Engineer: The target is a PolC-type DNA polymerase III from Mycobacteriaceae, possibly just one domain of it.

Its sequence is: MNFTTIDFETANPNYASVCAIGWTTVRDGRIEQQGSWLCRPPAGHRQFNSRNVQIHGISAATVAAEPTFEDRIPDLLALLSNGLPVIAHNAKFDMNVLRQALAACSRSHDVATHYCTMEWSRILLPELPKHRLPNVCEHYDIKLDNHHEAGSDALAAAKIALCLAETAEAATIAELDATATRRRYRRYG

The starting design, a 63-residue minibinder, is: MFSEEEKKEMKAFFYLYLVSNGILTPEGLTREEAFKHLRDFLLVFYEVDPNEMTDEQLEWYVQ

The two are predicted to dock like this:
């Protein structure tokens, strides 16, 4: 199992308003490194909405002395270019955020392969009524002490992917995805 | 299932989402465009499976 998980937090409902980036690298089925970066959102996207702040606890004051998202781009792109598939819990959100935050800085980056642990969980764990990060963590007894902190959420998503691979009896991310794809079509066929 | 108060808050947040992302402009949106964005919004921010909602349920949010 070789992959990278990512998680973004946003200051407001605009996808470009990134204020935190969390990540975990997994190599040979083991967590190799994990971390997070706080940042000031891109220029023009620096207003903090009270709902967003209530969810993740990051305010304008929290990031006032942090690097900008623009300053974090080189490290983020190096992470995303390490040759591993990119995984997120609710990946449509994170891929939208990545695309639009980079575009706000006149940049772009194509992620060759990405997957969603929430989508896999819906297919492989259909008995669960909800497939949010805490729900899947509870199912697998994964401790999630700081939900909505980007580093903690990215780490939890990595642990979920490993547990889903075990549930699917898959040795690789590609095998996990192929198994989930077969089960999706069997339910409708 | 969402309470009536929760649905009202979701509708207000959807409007802010449309405006802040440049989706809603003075030219407006067609009904079809609004439903497409609403499905994405509900999936992304509330983790609602868009394939399990009827057009009638979606209509409430865009009125």
């Amino acid at each position: 199992m070789n992959f990278t998980t990512i998680d973004f937090e946003t200051a407001n409902p605009n996808y470009a308003s990134v204020c935190a980036i969390g990540w975990t690298t997994v190599r040979d089925g083991r967590i190799e490194q994990q971390g997070s970066w706080l940042c000031r959102p891109p220029a023009g996207h620096r207003q903090f909405n009270s709902r967003n702040v209530q969810i993740h606890g990051i305010s304008a004051a929290t990031v006032a002395a942090e690097p900008t998202f623009e300053d974090r781009i080189p490290d983020l792109l190096a992470l995303l270019s390490n040759g591993l598939p990119v995984i997120a819990h609710n990946a449509k959100f994170d891929m939208n955020v990545l695309r639009q935050a980079l575009a706000a800085c006149s940049r772009s980056h194509d992620v060759a392969t990405h997957y969603c642990t929430m989508e896999w969980s819906r297919i492989l764990l259909p008995e669960l009524p909800k497939h949010r990060l805490p729900n899947v963590c509870e199912h697998y007894d994964i401790k999630l002490d700081n939900h909505h902190e980007a580093g903690s959420d990215a780490l939890a998503a990595a642990k979920i992917a490993l547990c889903l691979a075990e549930t699917a009896e898959a040795a690789t991310i590609a095998e996990l995805d192929a198994t989930a794809t077969r089960r999706r079509y069997r339910r409708y066929g | 299932m969402f309470s009536e108060e929760e649905k009202k808050e979701m509708k207000a947040f959807f409007y802010l989402y449309l405006v802040s992302n440049g989706i809603l402009t003075p030219e407006g949106l067609t009904r079809e465009e609004a439903f497409k964005h609403l499905r994405d919004f509900l999936l992304v921010f509330y983790e609602v499976d868009p394939n399990e909602m009827t057009d009638e349920q979606l209509e409430w949010y865009v009125q």

What is the site like?

Analyst: The binder's first helix lies against a target loop containing Pro13, Asn14 and Tyr15. Its second helix and the following loop meet target Phe93, Met118 and the positively charged Lys92, Arg122 and Arg132. All structures and binding effects here, however believable, are computed rather than measured.

Engineer: Each round modifies the parent sequence, meaning the best binder so far. How do p.Asn21Val and p.Phe45Met fare together?

Analyst: They are far inferior by the score and are dropped. In helix 1, binder Asn21 hydrogen-bonds to the backbone of target Pro13 and Tyr15, which a valine side chain cannot do. In helix 2, binder Phe45 rests against target Tyr15 and Phe93. The variant has no reliable placement, and either replacement could be responsible.

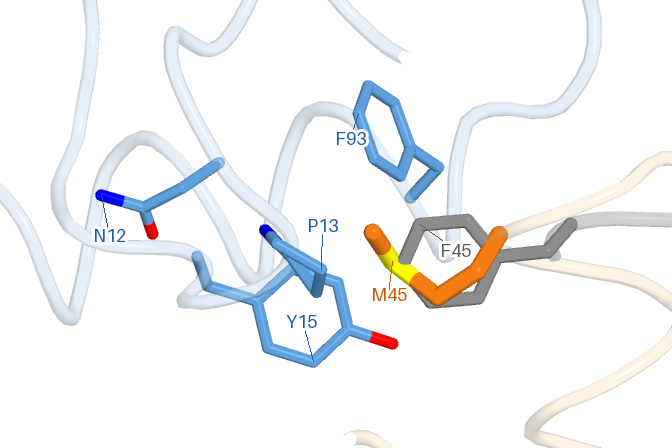
The p.Phe45Met replacement is shown with the old side chain gray, the new one orange, and target Asn12, Pro13, Tyr15 and Phe93 blue. Throughout, dashed lines are the polar contacts of just the one model drawn; the text counts only contacts that most of the models share.

Engineer: What about p.Asn21Gln with p.Tyr46Leu?

Analyst: This pair is predicted to destabilize the complex, so the parent sequence stays. Glutamine keeps the amide but may be too long for the same hydrogen bonds. Binder Tyr46, ending helix 2, has a backbone hydrogen bond with target Arg132, whose fate is unclear because the new pose is uncertain.

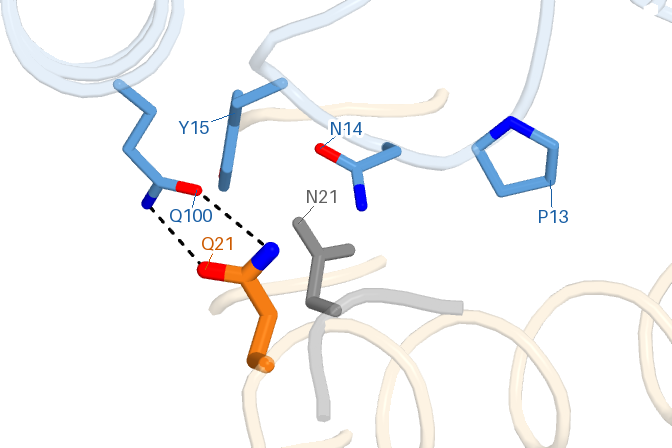
Here p.Asn21Gln appears beside target Pro13, Asn14, Tyr15 and Gln100.

Engineer: And p.Tyr17Phe with p.Leu58Met?

Analyst: The variant is far superior by the score and becomes the parent sequence. Binder residue 17, in helix 1, loses its hydroxyl and its hydrogen bond to target Tyr15, but now touches target Pro13 as well as Tyr15. Binder residue 58, in helix 3, has no lasting contact before or after.

The pose also shifts. Binder Phe13, Asn21 and Leu43 gain packing against target Asn49, Tyr15 and Met118, respectively, while binder Val44 leaves target Asn90 and Lys92, and binder Phe45 leaves target Phe93. Neither replacement can be credited alone.

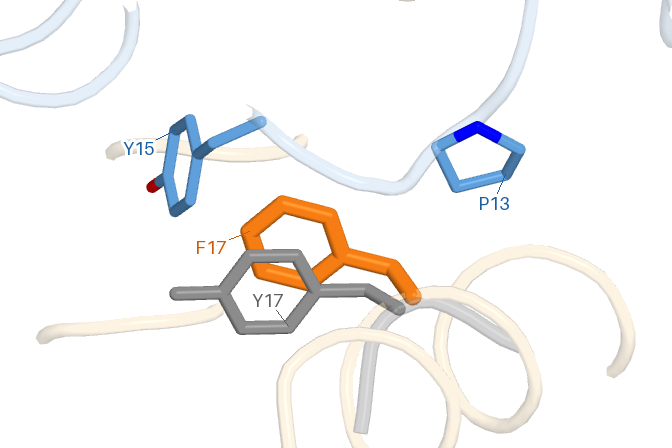
Target Pro13 and Tyr15 are drawn with p.Tyr17Phe.

Engineer: What does p.Asn21Trp do?

Analyst: It is predicted to destabilize the complex greatly and is discarded. No dependable pose emerges. The bulky indole probably cannot fit where the small amide bonds to the backbone of target Pro13 and Tyr15.

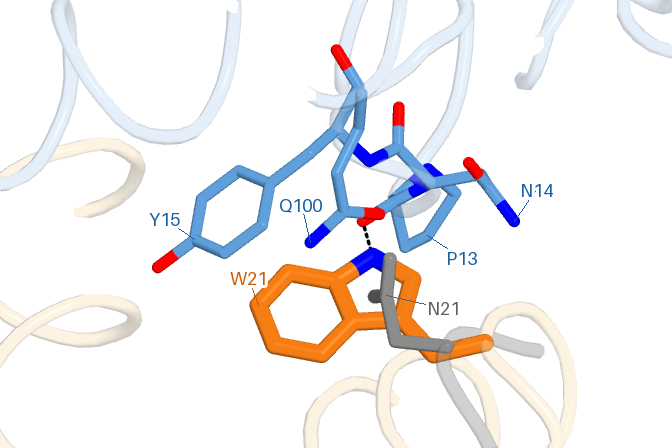
This view shows p.Asn21Trp with target Pro13, Asn14, Tyr15 and Gln100.

Engineer: How about p.Phe45Asn plus p.Asp49Glu?

Analyst: That combination is inferior by the score and is not kept. Binder residue 45 retains a backbone hydrogen bond with target Arg51 but loses hydrophobic contact with target Ile55. In the binder's loop, Glu49 preserves the salt bridge to target Arg122 and adds contacts with target Lys130, His131 and Arg132. The lost packing may outweigh those additions.

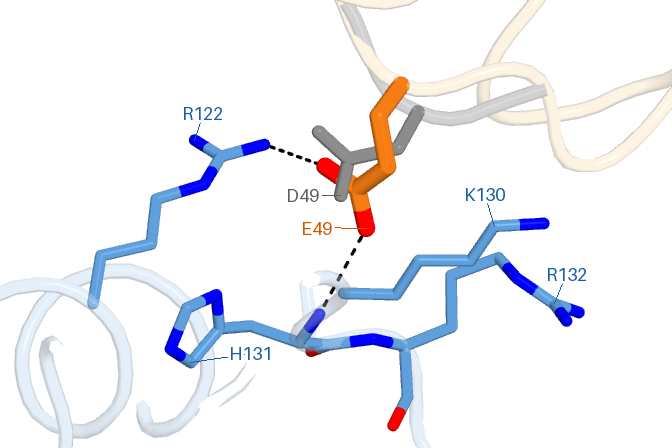
Target Arg122, Lys130, His131 and Arg132 accompany p.Asp49Glu.

Engineer: What happens with p.Asp40Tyr?

Analyst: By the score it is far inferior, so aspartate stays. This helix 2 residue trades its salt bridge with target Lys92 for a hydrogen bond to target Tyr15 and packing against target Tyr15 and Phe93. The charge pair seems to be worth more than the added aromatic contact.

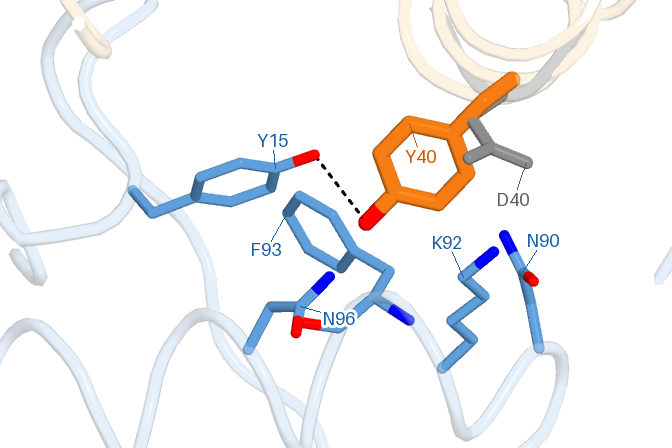
Here p.Asp40Tyr is shown among target Tyr15, Lys92 and Phe93.

Engineer: And p.Asn51Phe?

Analyst: It is about level by the score, leaving the parent sequence unchanged. The binder's loop asparagine only grazes target Pro129, while phenylalanine lies against target Arg122, apparently without net benefit.

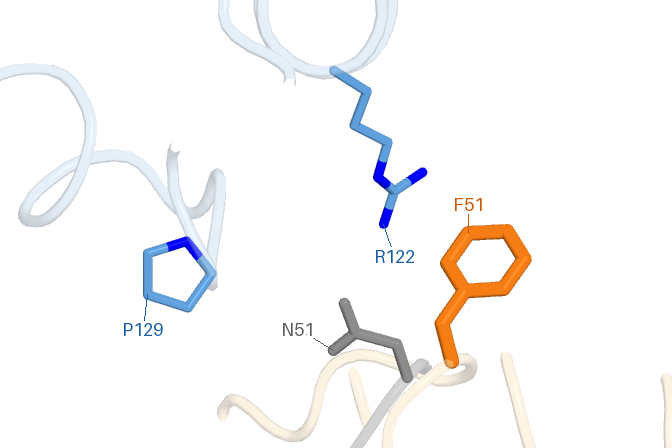
Target Arg122 and Pro129 appear beside p.Asn51Phe.

Engineer: What of p.Val44Leu, p.Phe45Tyr, p.Tyr46His and p.Glu47Lys together?

Analyst: Predicted stability is about the same, and none is carried forward. Binder Leu44 and Tyr45 still meet target Phe93 and Ile55, respectively, and Tyr45 hydrogen-bonds to target Asn52. Binder residue 46 gives up packing against target Arg51, and Lys47 loses glutamate's hydrogen bonds with target Arg132 and His148. Binder Leu42, Leu43, His46 and Val48 gain backbone hydrogen bonds with that same Arg132, which may compensate.

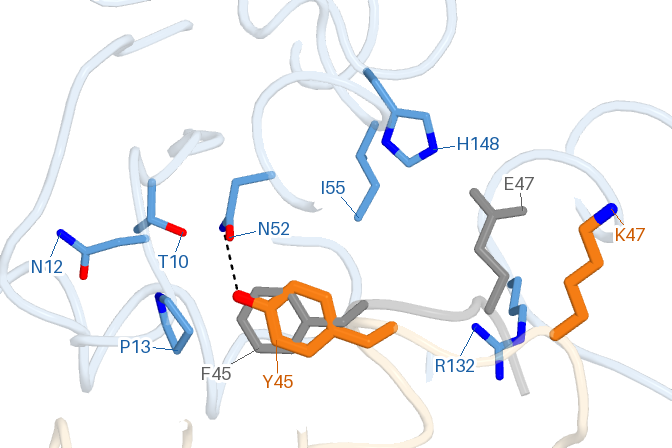
The view shows p.Phe45Tyr and p.Glu47Lys with target Asn52, Ile55, Arg132 and His148.

Engineer: How do p.Phe13Ser and p.Glu47His fare?

Analyst: They are predicted to destabilize the complex severely, and both are dropped. In the parent sequence, helix 1's Phe13 nestles against target Pro13, Asn49 and Arg51, while binder Glu47 engages target Arg132 and His148. Losing either the ring or the negative charge could hurt, but the variant has no trustworthy pose to examine.

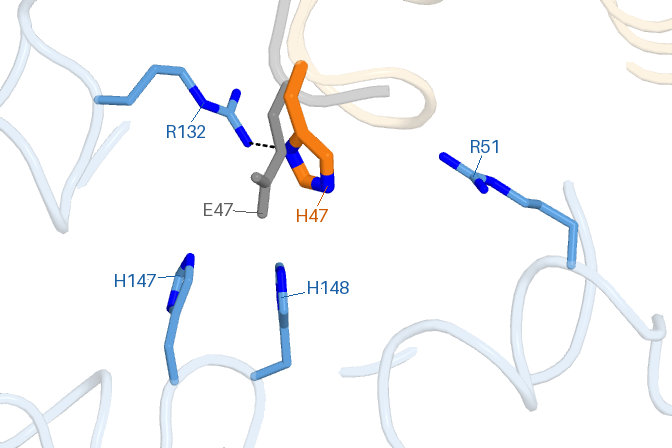
Target Arg51, Arg132, His147 and His148 are drawn around p.Glu47His.

Engineer: What about p.Asn21Arg, p.Leu43Phe, p.Asp49Tyr and p.Glu52Lys?

Analyst: The set is far inferior by the score and is discarded. Its placement is uncertain. It removes the amide at binder position 21, enlarges the side chain facing target Met118 and Arg132, and eliminates the acids paired with target Arg122 and Lys130. Added positive charge plausibly suits this basic site poorly, though the causes cannot be separated.

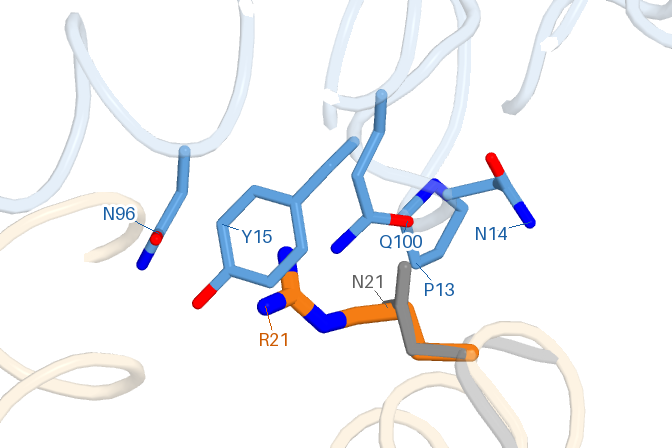
With the variant laid onto the earlier pose, p.Asn21Arg appears near target Pro13, Asn14 and Tyr15.

Engineer: And p.Glu52Ile alone?

Analyst: It is predicted to destabilize the complex greatly, so glutamate remains. The binder's loop loses its salt bridge to target Lys130, and isoleucine finds no lasting partner. Elsewhere, helix 1 loses some packing while helix 2 regains contacts seen in the starting design. The salt bridge may therefore help set the whole binder's orientation.

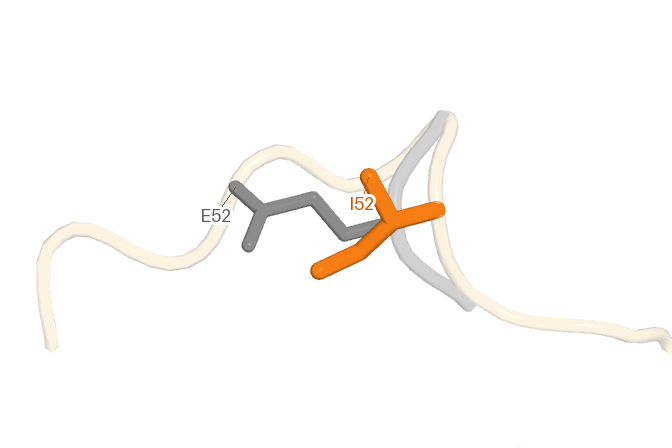
The old binder is laid onto the new pose to show p.Glu52Ile, with no target residue near enough to draw.

Engineer: What comes of p.Phe17Tyr, p.Val44Thr, p.Tyr46Arg and p.Glu47Gln?

Analyst: This variant is far inferior by the score, and the parent sequence stands. Binder Tyr17 adds a hydrogen bond to target Tyr15, while binder Thr44 and Gln47 keep their predecessors' contacts. Binder Arg46 loses tyrosine's packing against target Arg51. That loss, a polar group beside target Phe93 or the more positive charge could each contribute.

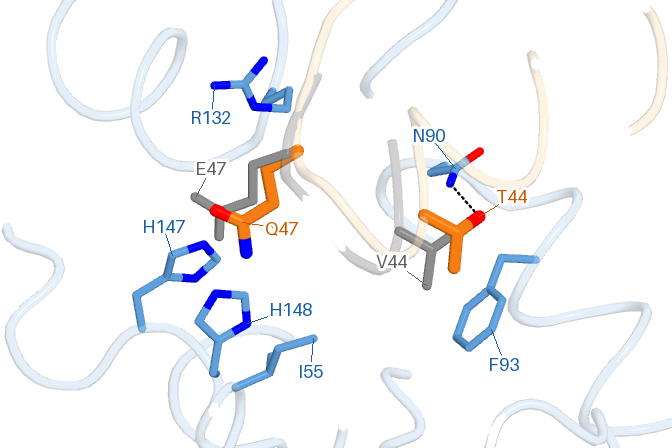
Here p.Glu47Gln and p.Val44Thr appear with target Asn90, Phe93, Arg132 and His148.

Engineer: How about p.Phe13Met, p.Leu16Tyr, p.Phe45Val and p.Asp49Gln?

Analyst: Together they are predicted to destabilize the complex severely, and none is kept. They remove the rings touching target Pro13 and Ile55, enlarge a helix 1 leucine that also meets that proline, and neutralize the partner of target Arg122. With no reliable pose, the blame cannot be divided.

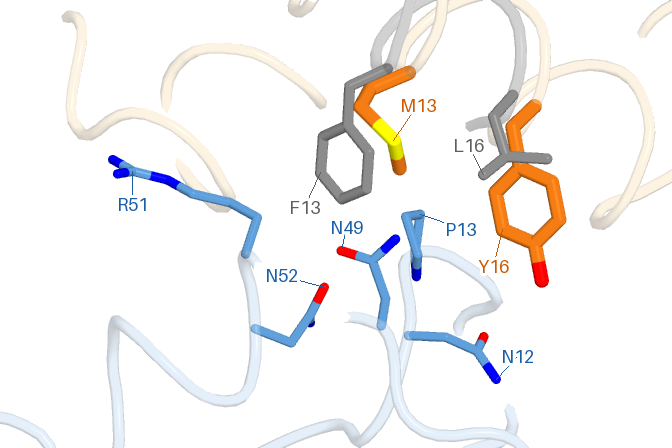
Target Pro13, Asn49 and Arg51 are shown with p.Phe13Met and p.Leu16Tyr.

Engineer: What does p.Phe13Tyr do?

Analyst: It is inferior by the score, so phenylalanine stays. The ring still meets target Pro13 and Arg51, but exchanges contact with target Asn49 for a hydrogen bond to target Asn52. Elsewhere, binder Val44 and Phe45 gain packing against target Tyr15 as binder Asn21 loses it, and binder Glu47 loses its bond to target His148. Accommodating the hydroxyl may disturb the wider fit.

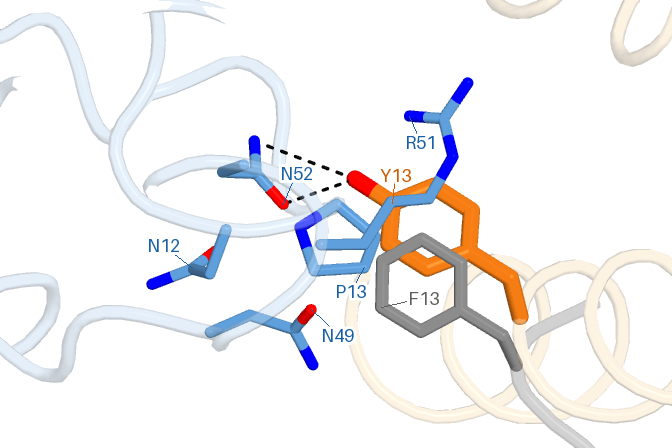
This view places p.Phe13Tyr among target Pro13, Asn49, Arg51 and Asn52.

Engineer: And p.Asp49Glu alone?

Analyst: It is predicted to stabilize the complex and joins the parent sequence. Glutamate keeps the salt bridge to target Arg122, and its extra methylene presumably supplies the reach to touch target Lys130 and hydrogen-bond to the backbone of target His131 and Arg132. This also points to p.Phe45Asn as the liability in the round that paired them.

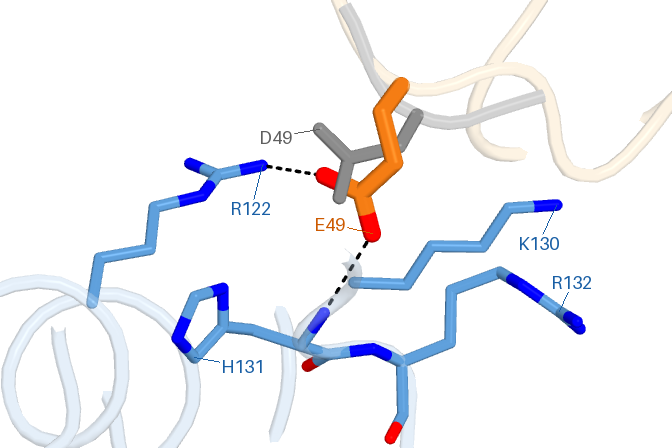
Here p.Asp49Glu is drawn with target Arg122, Lys130, His131 and Arg132.

Engineer: What about p.Tyr15Lys, p.Phe17Tyr, p.Phe41Val and p.Asn51Gly?

Analyst: The set is superior by the score, and all four enter the parent sequence. Binder Tyr17 keeps its packing and adds a hydrogen bond to target Tyr15, while binder Glu49 loses its bond to target His131. Binder positions 15, 41 and 51, in helix 1, helix 2 and the loop, have no persistent target contact before or after. The contacts do not establish which replacement helps.

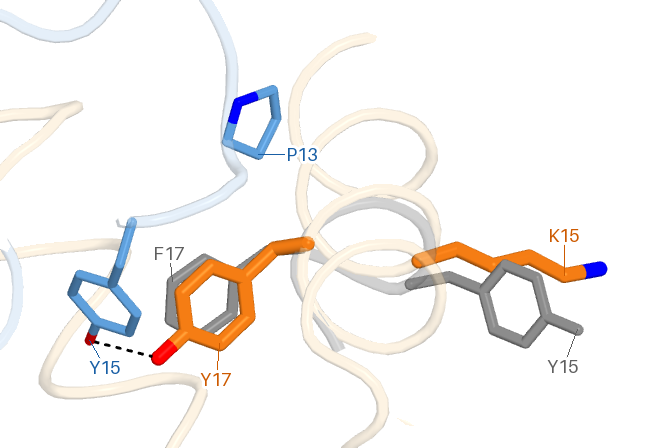
The binder's p.Phe17Tyr and p.Tyr15Lys are shown with target Pro13 and Tyr15.

Engineer: How do p.Ser3Thr and p.Tyr17Phe fare?

Analyst: They roughly tie with the parent sequence by the score and are not adopted. Binder residue 3, near the amino terminus, has no stable contact either way. Binder Phe17 loses the hydrogen bond but still lies against target Pro13 and Tyr15, suggesting that the hydroxyl matters little here.

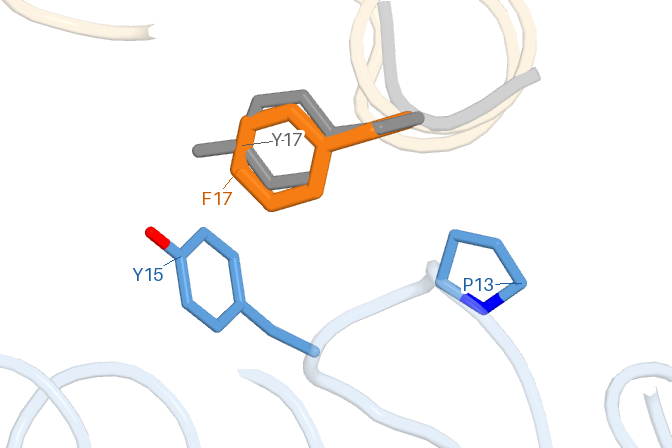
Target Pro13 and Tyr15 appear alongside p.Tyr17Phe.

Engineer: Which design is best overall?

Analyst: The one carrying p.Tyr15Lys, p.Phe41Val, p.Asp49Glu, p.Asn51Gly and p.Leu58Met, with position 17 back at its original tyrosine. It is far superior to the start by the score, and its interface is confidently predicted.

Its sequence is: MFSEEEKKEMKAFFKLYLVSNGILTPEGLTREEAFKHLRDVLLVFYEVEPGEMTDEQMEWYVQ

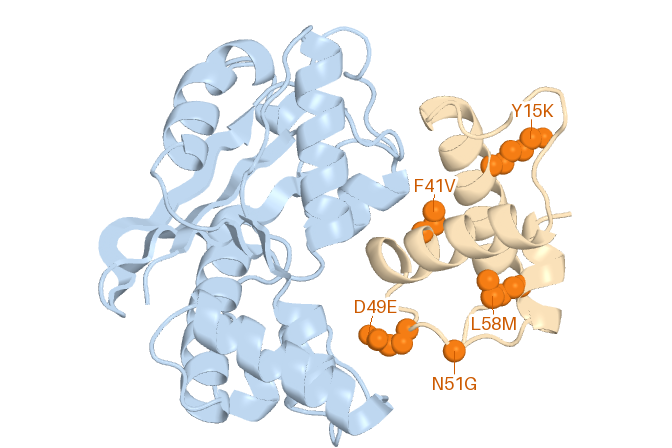
The final complex has the target pale blue, the binder pale orange, and side chains differing from the start as orange spheres.

Engineer: So what does this target want from a binder?

Analyst: On binder helix 1, the predictions favor phenylalanine at 13, phenylalanine or tyrosine at 17, and asparagine at 21 to bond with the target loop's backbone. On helix 2, they favor aspartate at 40 for target Lys92 and an aromatic ring at 45 for target Ile55. Hydrophobic binder residues 43 and 44 cover target Met118 and Phe93, though their individual importance is less certain. In the binder's loop, glutamates at 49 and 52 are favored opposite target Arg122 and Lys130.

The predictions argue against bulk at binder position 21, an added hydroxyl at 13, a small polar residue at 45, and trading the salt bridges at 40 or 52 for aromatic or hydrophobic side chains.